Designing a minibinder against flagellar protein FlgN

The target was the flagellar protein FlgN from Treponemataceae.

Target sequence: MQMQTMSLTNEEIAHRVAILKRLRGLLEEQRDKFKEYLQVLEAQENSILKEDSEAILHHVELEESILTEINTIQKVIDPMEHLYKTVHTNTDETTIPHLKTDLAKLQNQVLARNKKNRDLLKEHLVDLRTKIASMQRPRYNTGVYTDSANIGNVINIVS

Starting binder sequence: MDFRPYSLYLAALALLLEGGDGEYDDEDEEELDELFDPDDSEEERERKVIDFIKKKKKKKKKKKKKKKK

The two are predicted to dock like this:
């Protein structure tokens, strides 16, 4: 440490500030994209309740676009974070850890919201399957006796 | 964490709902349950969901072809 008897040069200080500002901006941008993702998932829930499959699929297209942006930002974040760690020897900085904690919380909220939307959609699909199965099975005993020997095909006929 | 398999799973469910005046059956329900295995890697989930979507689109095209005569 004091093998450098001088403070960092003004140029080196400016370089470290630029790295911190860049990394912070990228993390903030990604946080905002996760917030957009949550908003789309919330709108999608309303479309699921209406069984509007076209709207649900449009929301999926928005989700995929947002995820592409999140992944693109991450590809820039990864080398910037490495660079930040190599020049940052003091652990007093709290802004970057706080943003990463915020991102982790948003990611968990996205997982929970996605699961909610999945479960709702599966519930609607199960209900649809049950409804169609009941329509396809003939009803022999509507308006007739259930124990009539005259029907001839009644399984529970006793002689 | 890659969220793309989760988005594709929602797409698969929506396609079943869209096409779905009776095309969702017990076999589809079993396949859907297998698509979201928490022990699978994210890449395996994505592959399974894409294969499921392709299978359902192919089945839907066959039904259209039969109706058209």
């Amino acid at each position: 440490m004091q093998m450098q008897t001088m403070s960092l040069t003004n140029e080196e200080i400016a370089h470290r500030v630029a790295i911190l500002k860049r990394l912070r901006g990228l993390l903030e941008e990604q946080r905002d994209k996760f917030k957009e993702y949550l908003q789309v998932l919330e709108a999608q829930e309303n479309s699921i309740l209406k069984e509007d499959s076209e709207a649900i699929l449009h929301h999926v297209e928005l989700e995929e676009s947002i995820l592409t942006e999140i992944n693109t930002i991450q590809k820039v974040i990864d080398p910037m974070e490495h660079l930040y760690k190599t020049v940052h020897t003091n652990t007093d900085e709290t802004t970057i850890p706080h943003l990463k904690t915020d991102l982790a919380k948003l990611q968990n909220q996205v997982l929970a919201r996605n699961k909610k939307n999945r479960d709702l959609l599966k519930e609607h699909l199960v209900d649809l399957r049950t409804k169609i199965a009941s329509m396809q099975r003939p009803r022999y005993n509507t308006g007739v006796y259930t124990d009539s020997a005259n029907i001839g095909n009644v399984i529970n006929i006793v002689s | 964490m890659d969220f793309r398999p989760y988005s594709l799973y929602l797409a698969a469910l929506a396609l079943l709902l869209e096409g779905g005046d009776g095309e969702y059956d017990d076999e589809d329900e079993e396949e859907l349950d297998e698509l979201f295995d928490p022990d699978d890697s994210e890449e395996e989930r994505e592959r399974k969901v894409i294969d499921f979507i392709k299978k359902k689109k192919k089945k839907k095209k066959k039904k259209k072809k039969k109706k058209k005569k």

Nothing here was measured: every structure and every effect on binding is a computed prediction.

The M1P/L10I variant was predicted to bind the target more avidly than the starting design. In the binder's first helix, I10 kept leucine's contacts with target N117 and R118 and also reached Q44 and V60. At the N-terminus, M1 had rested on target L111, whereas P1 only grazed Q107. Isoleucine's branched shape may have fitted better, though the mutations were not tested separately. Both were carried forward into the baseline, the best design so far.

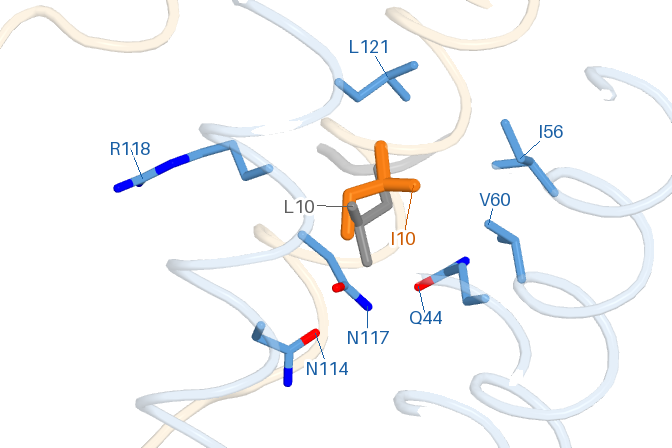
L10I, with the old side chain in gray, the new one in orange, and target residues including Q44, V60, N117 and R118 in blue. Dashes in these pictures mark polar contacts in a single prediction; the text goes by what most predictions agree on, which may be fewer bonds.

Next came Y6F/L17A, and the result was modelled as a far looser binder than the baseline. Binder Y6 had lain against target L111, N114, K115 and R118, and binder L17 against E51 and L125. The variant could not be placed reliably on the target. Losing tyrosine's hydroxyl among polar neighbors, losing most of leucine's nonpolar surface, or both could have been responsible.

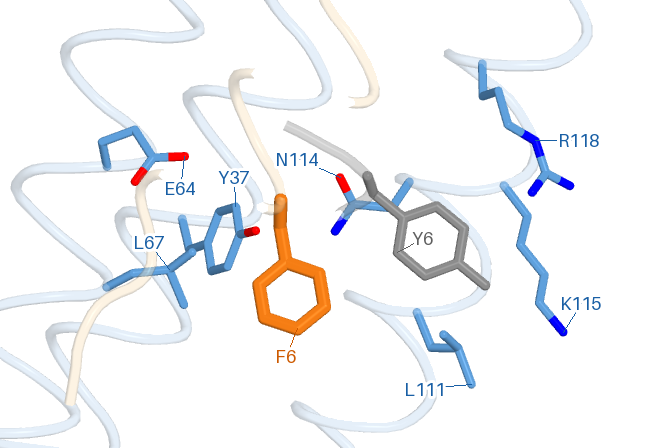
Y6F, laid onto the earlier design's pose, with target residues including L111, N114, K115 and R118.

With A14L, the binder's predicted engagement with the target faded sharply. The small methyl group of A14 had sat against target I56 and L57, and with leucine there, no dependable complex emerged. Leucine suits such greasy neighbors chemically, so the likely problem was a lack of room.

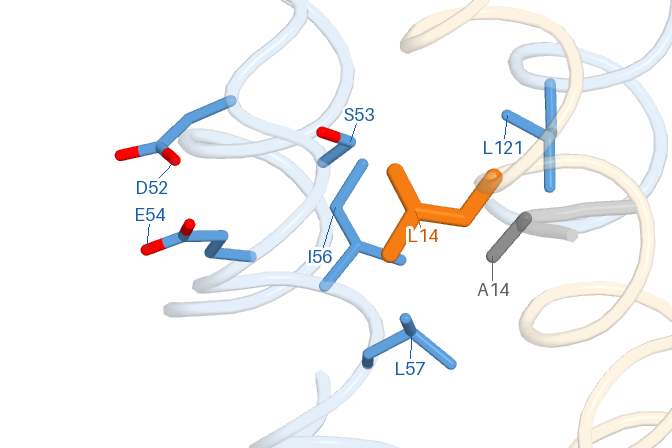
A14L, with target residues including S53, I56, L57 and L121.

The expected effect of I10V/L13V was much weaker binding. Binder I10 had touched target Q44, V60, N117 and R118, while binder L13 had met L121, K122 and L125. How the variant would dock was uncertain. Valine is still hydrophobic but is smaller than either residue, and may have left gaps in the middle of the interface.

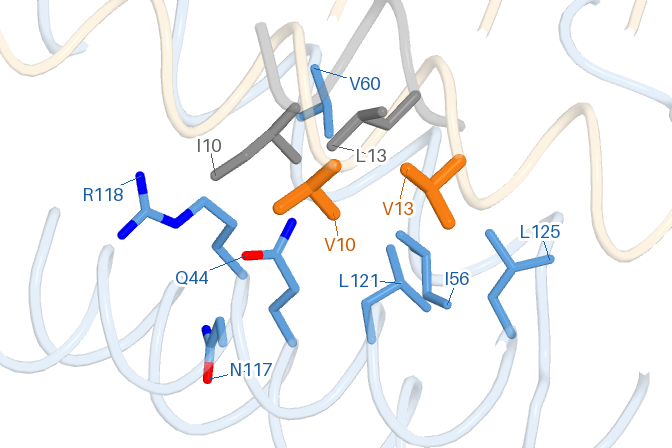
I10V/L13V, with target residues including V60, N117, R118, L121 and L125.

The L13W/A14T variant was predicted to bind far less avidly than the baseline. It gave no trustworthy arrangement to replace the packing of L13 on target L121, K122 and L125, or of A14 on target I56 and L57. Both side chains grew, and threonine brought a hydroxyl to a nonpolar spot, so crowding or a buried polar group may have been to blame.

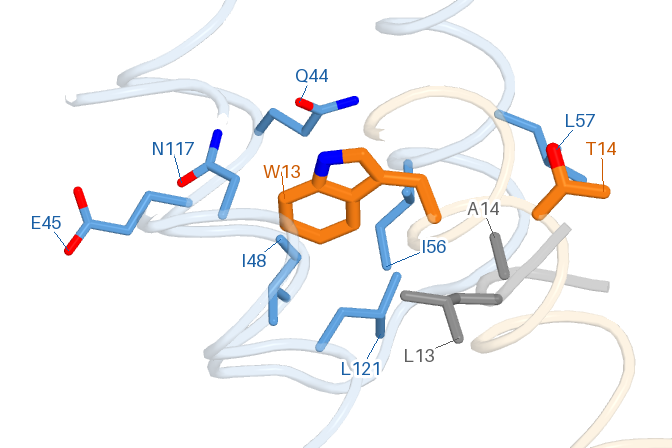
L13W/A14T, laid onto the earlier design's pose, with target residues including I48, I56, L57 and L121.

P1S came next, and it yielded a looser binder than the baseline in the prediction. Proline's light touch on target Q107 gave way to no lasting contact. Elsewhere, binder Y6 came off target L111, while binder D26 gained a salt bridge to target R129. Proline's rigid ring may have held the start of the helix in place better than serine could.

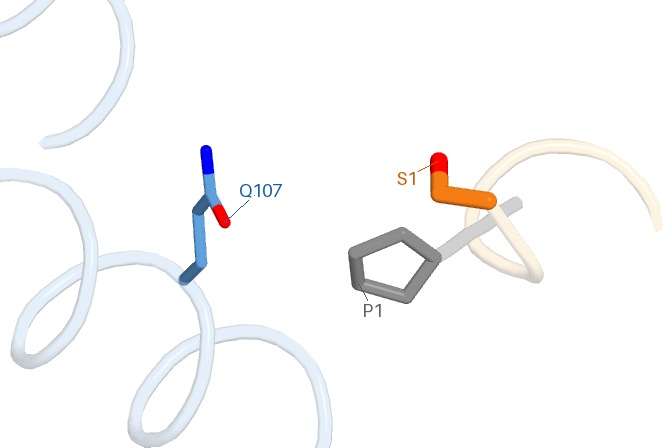
P1S, with target Q107.

The L17Y variant's modelled engagement with the target fell away steeply. L17 had nestled against target E51 and L125, but the tyrosine version found no convincing position. Its long, rigid ring may have been a poor match for a space that accommodated leucine.

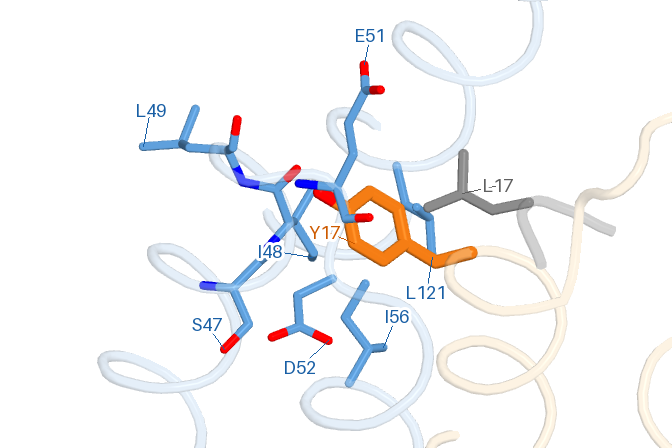
L17Y, laid onto the earlier design's pose, with target residues including I48, E51, I56 and L121.

The predicted effect of S7I/E29W was much stronger binding. Binder S7 had hydrogen-bonded to target E63, whereas I7 packed against E63, E64 and L67. In the binder's second helix, E29 had only brushed target R129, but W29 spread across L125, L128 and R129. Binder L17 also picked up target S53. Both mutations plausibly buried more nonpolar surface, since even charged residues offer carbon stems to lean on, but their shares of the gain could not be separated. This variant became the baseline.

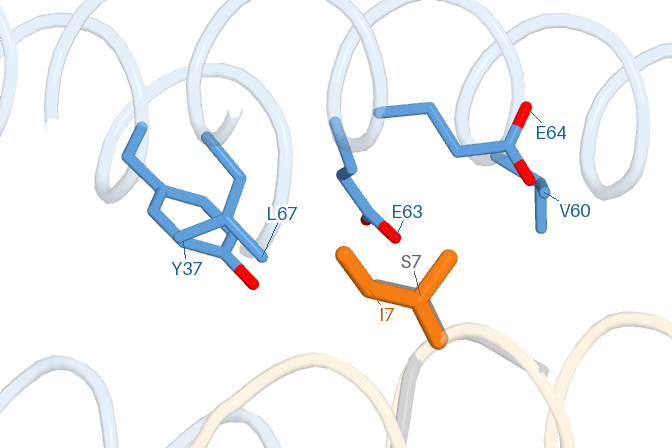
S7I, with target Y37, V60, E63, E64 and L67.

The A11I/L15R variant was expected to bind far less avidly than the new baseline. Binder position 11 still touched target V60, and position 15 still touched target L57, so the contacts alone did not explain the drop. Isoleucine may have been too bulky, or arginine's charge unwelcome beside a leucine.

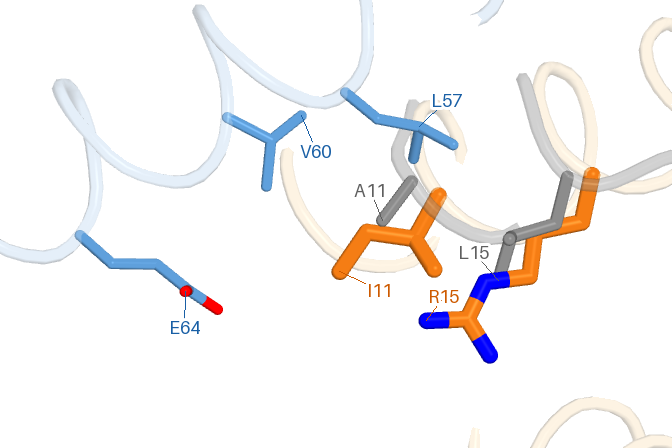
A11I/L15R, with target L57, V60 and E64.

When L13K/D33H was evaluated, the computed result was a far looser binder, with no reliable docked structure. Lysine put a charge where L13 had packed among target L121, K122 and L125. Histidine removed the negative charge with which binder D33 had formed a salt bridge to target R129. Either change could have been costly.

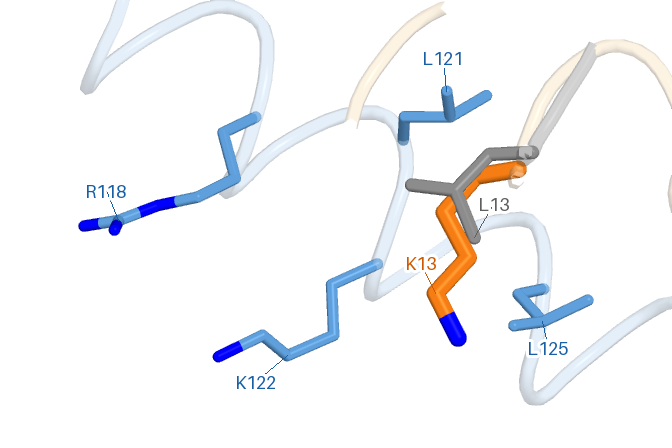
L13K, with target R118, L121, K122 and L125.

With F3K/L13R, predicted engagement faded drastically, and the binder's placement became uncertain. F3 had occupied a largely hydrophobic pocket made of target F34, Y37, L67, Q107, V110 and L111, and L13 had covered target L121 and L125. Charged groups are costly to take out of water, which probably made both sites poor homes for their new residues.

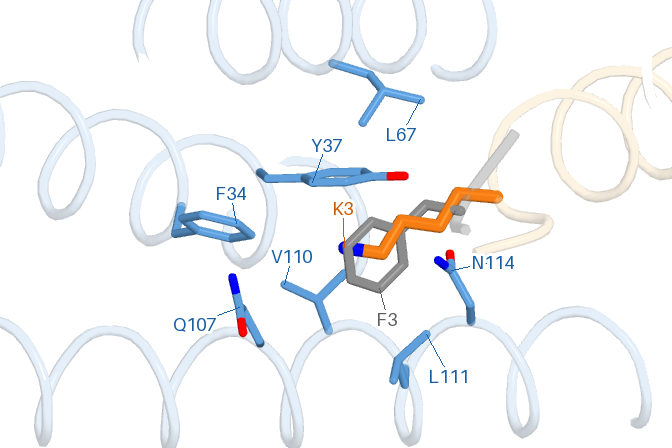
F3K, with target residues including F34, Y37, L67, V110 and L111.

The computed effect of D21E was stronger binding. In the binder loop after the first helix, D21 had made no persistent contact, but E21 lay against target L128. Glutamate carries the same charge on a side chain one carbon longer, so reach probably made the difference. E21 joined the baseline.

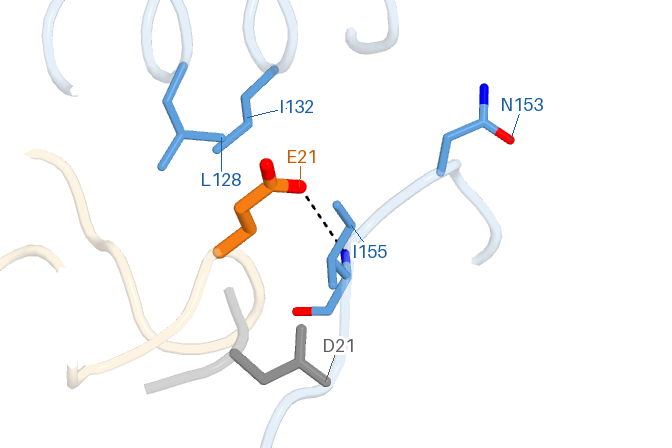
D21E, with target L128, I132, N153 and I155.

The Y6D/K61A variant was predicted to bind much less avidly than that baseline, and no credible complex was found. Binder K61, in the third helix, had no regular partner on the target. Suspicion therefore fell more on replacing Y6, whose ring had covered target L111, N114, K115 and R118, although the pair did not isolate it.

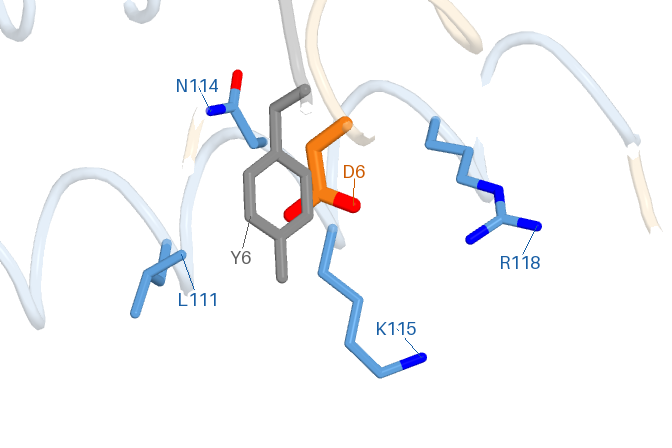
Y6D, with target L111, N114, K115 and R118.

A11L/G19Y followed, giving what was modelled as a much looser binder. L11 touched target V60 just as alanine had, and binder position 19 made no stable contact before or after. Elsewhere, binder I10 lost target N117 and binder W29 lost target L128. A larger residue at position 11 may have nudged the helix out of its seat, as may have happened with A11I, but replacing the glycine could also have mattered.

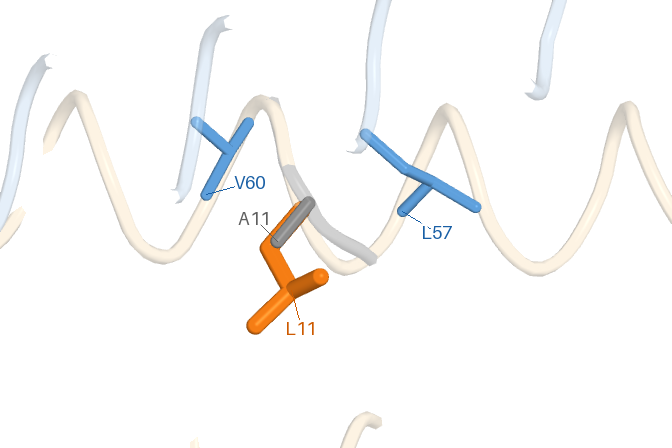
A11L, with target L57 and V60.

The L13Q/W29E variant's engagement was predicted to fade greatly. Q13 kept target L121 and L125 and hydrogen-bonded to the backbone of R118, but let go of K122. E29 only skimmed target R129, where tryptophan had covered both L128 and R129. Binder I10 also lost target V60, binder E21 lost L128, and the salt bridge from binder D33 disappeared. The new hydrogen bond apparently could not repay those losses.

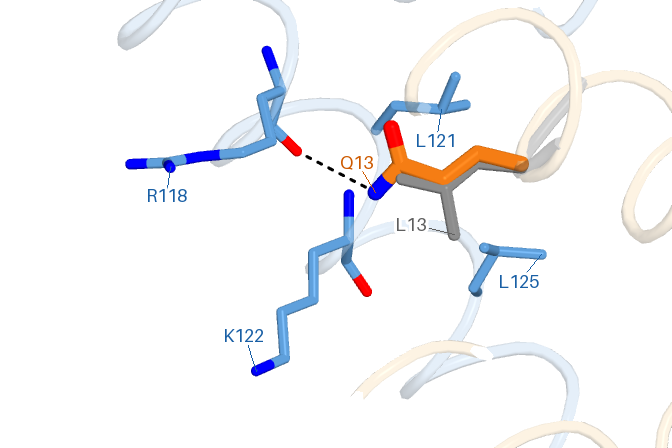
L13Q, with target R118, L121, K122 and L125.

The expected effect of F36Y was far weaker binding. F36, in the binder's second helix, had leaned on target K122, but Y36 held no consistent contact. The binder shifted, bringing its Y9 onto K122 and taking its I10 and E21 off target V60 and L128, respectively. An added hydroxyl was the only chemical difference, suggesting that the original arrangement had no place for it.

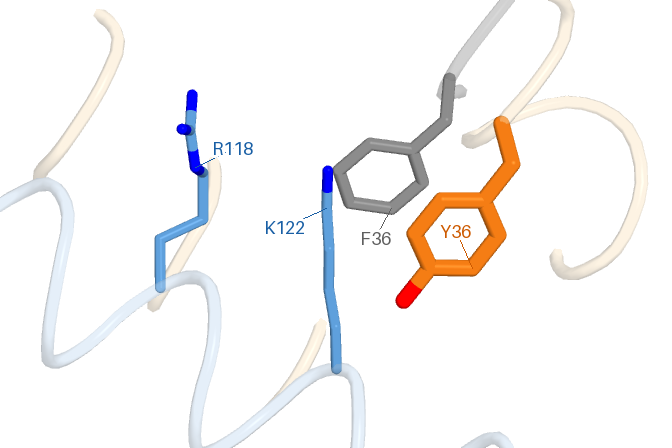
F36Y, with target R118 and K122.

The Y6D/D26E variant was computed to bind far less avidly than the baseline. It formed new salt bridges, from D6 to target R118 and from E26 to target R129. However, D6 gave up tyrosine's packing on target L111 and K115 while keeping N114, and binder E21 and W29 both left target L128. Salt bridges near water often add little, and here they seemed a poor trade for packing.

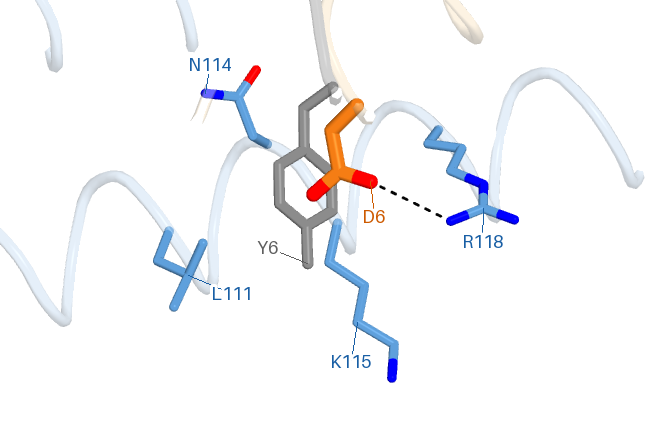
Y6D, with target L111, N114, K115 and R118.

I7F/W29E produced a far looser binder in the prediction. F7 retained target E63, E64 and L67 and added V60, while E29 lost target L128 and scarcely reached R129. Binder Y24 gained R129, but binder F3 and E21 lost target Q107 and L128, respectively. Removing the tryptophan was again a plausible cause, though phenylalanine's bulk may have contributed.

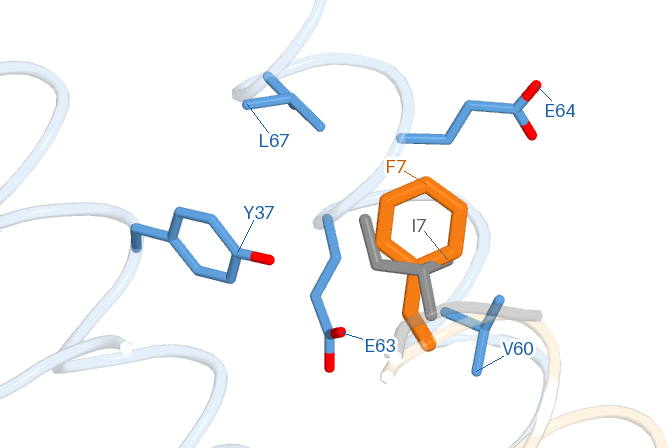
I7F, with target Y37, V60, E63, E64 and L67.

With R4L/D26E, modelled engagement dropped steeply. Binder position 4 only grazed target L67 as either residue, and position 26 had no lasting partner before or after. Farther away, binder I10 lost target V60 and binder E21 lost target L128. The contacts at the mutated sites offered no explanation.

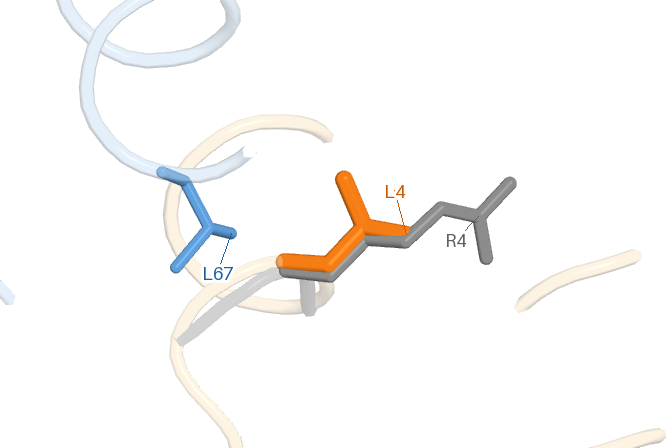
R4L, with target L67.

The best design overall was M1P/S7I/L10I/D21E/E29W. It was predicted to bind far more strongly than the starting design, and its interface was modelled with confidence.

Final binder sequence: PDFRPYILYIAALALLLEGGEGEYDDEDWEELDELFDPDDSEEERERKVIDFIKKKKKKKKKKKKKKKK

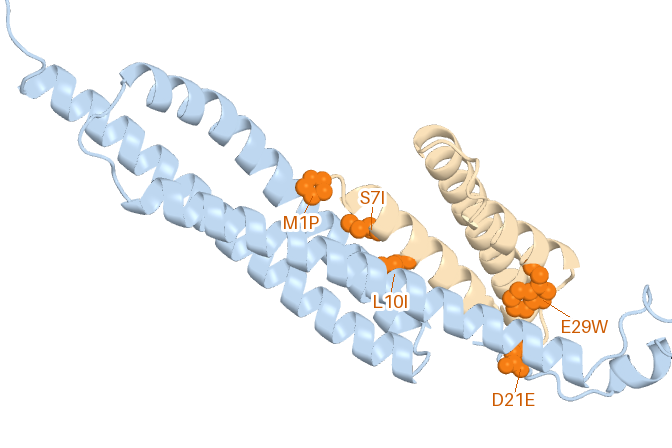
The whole final complex, with the target in pale blue, the binder in pale orange and the side chains that differ from the start as orange spheres.

Against this target, the predictions favored a closely fitted, mostly hydrophobic face on the binder's first helix. That meant aromatic rings near its start, with F3 in the pocket around target F34, Y37 and V110, and Y6 along target L111, N114, K115 and R118. Medium-sized aliphatic residues followed: I7 by target E63, E64 and L67, I10 by target V60, N117 and R118, and L13 and L17 around target L125. Small alanine was preferred at position 14, facing target I56 and L57, and probably at position 11, facing target V60. Proline did better than serine at the N-terminus.

Beyond that helix, the predictions favored side chains long enough to reach target L128 and R129, with binder E21 and W29 supplying packing and D33 a salt bridge. They also favored phenylalanine at position 36, against target K122.

The clearest things to avoid were extra bulk at binder positions 14 and 17 and a hydroxyl on F36, each tested alone. Paired mutations argued less directly against charge at positions 3, 6 and 13, against shrinking the large nonpolar side chains, and against replacing L13 or W29. Where a variant gained a hydrogen bond or salt bridge but gave up packing, its predicted binding was weaker.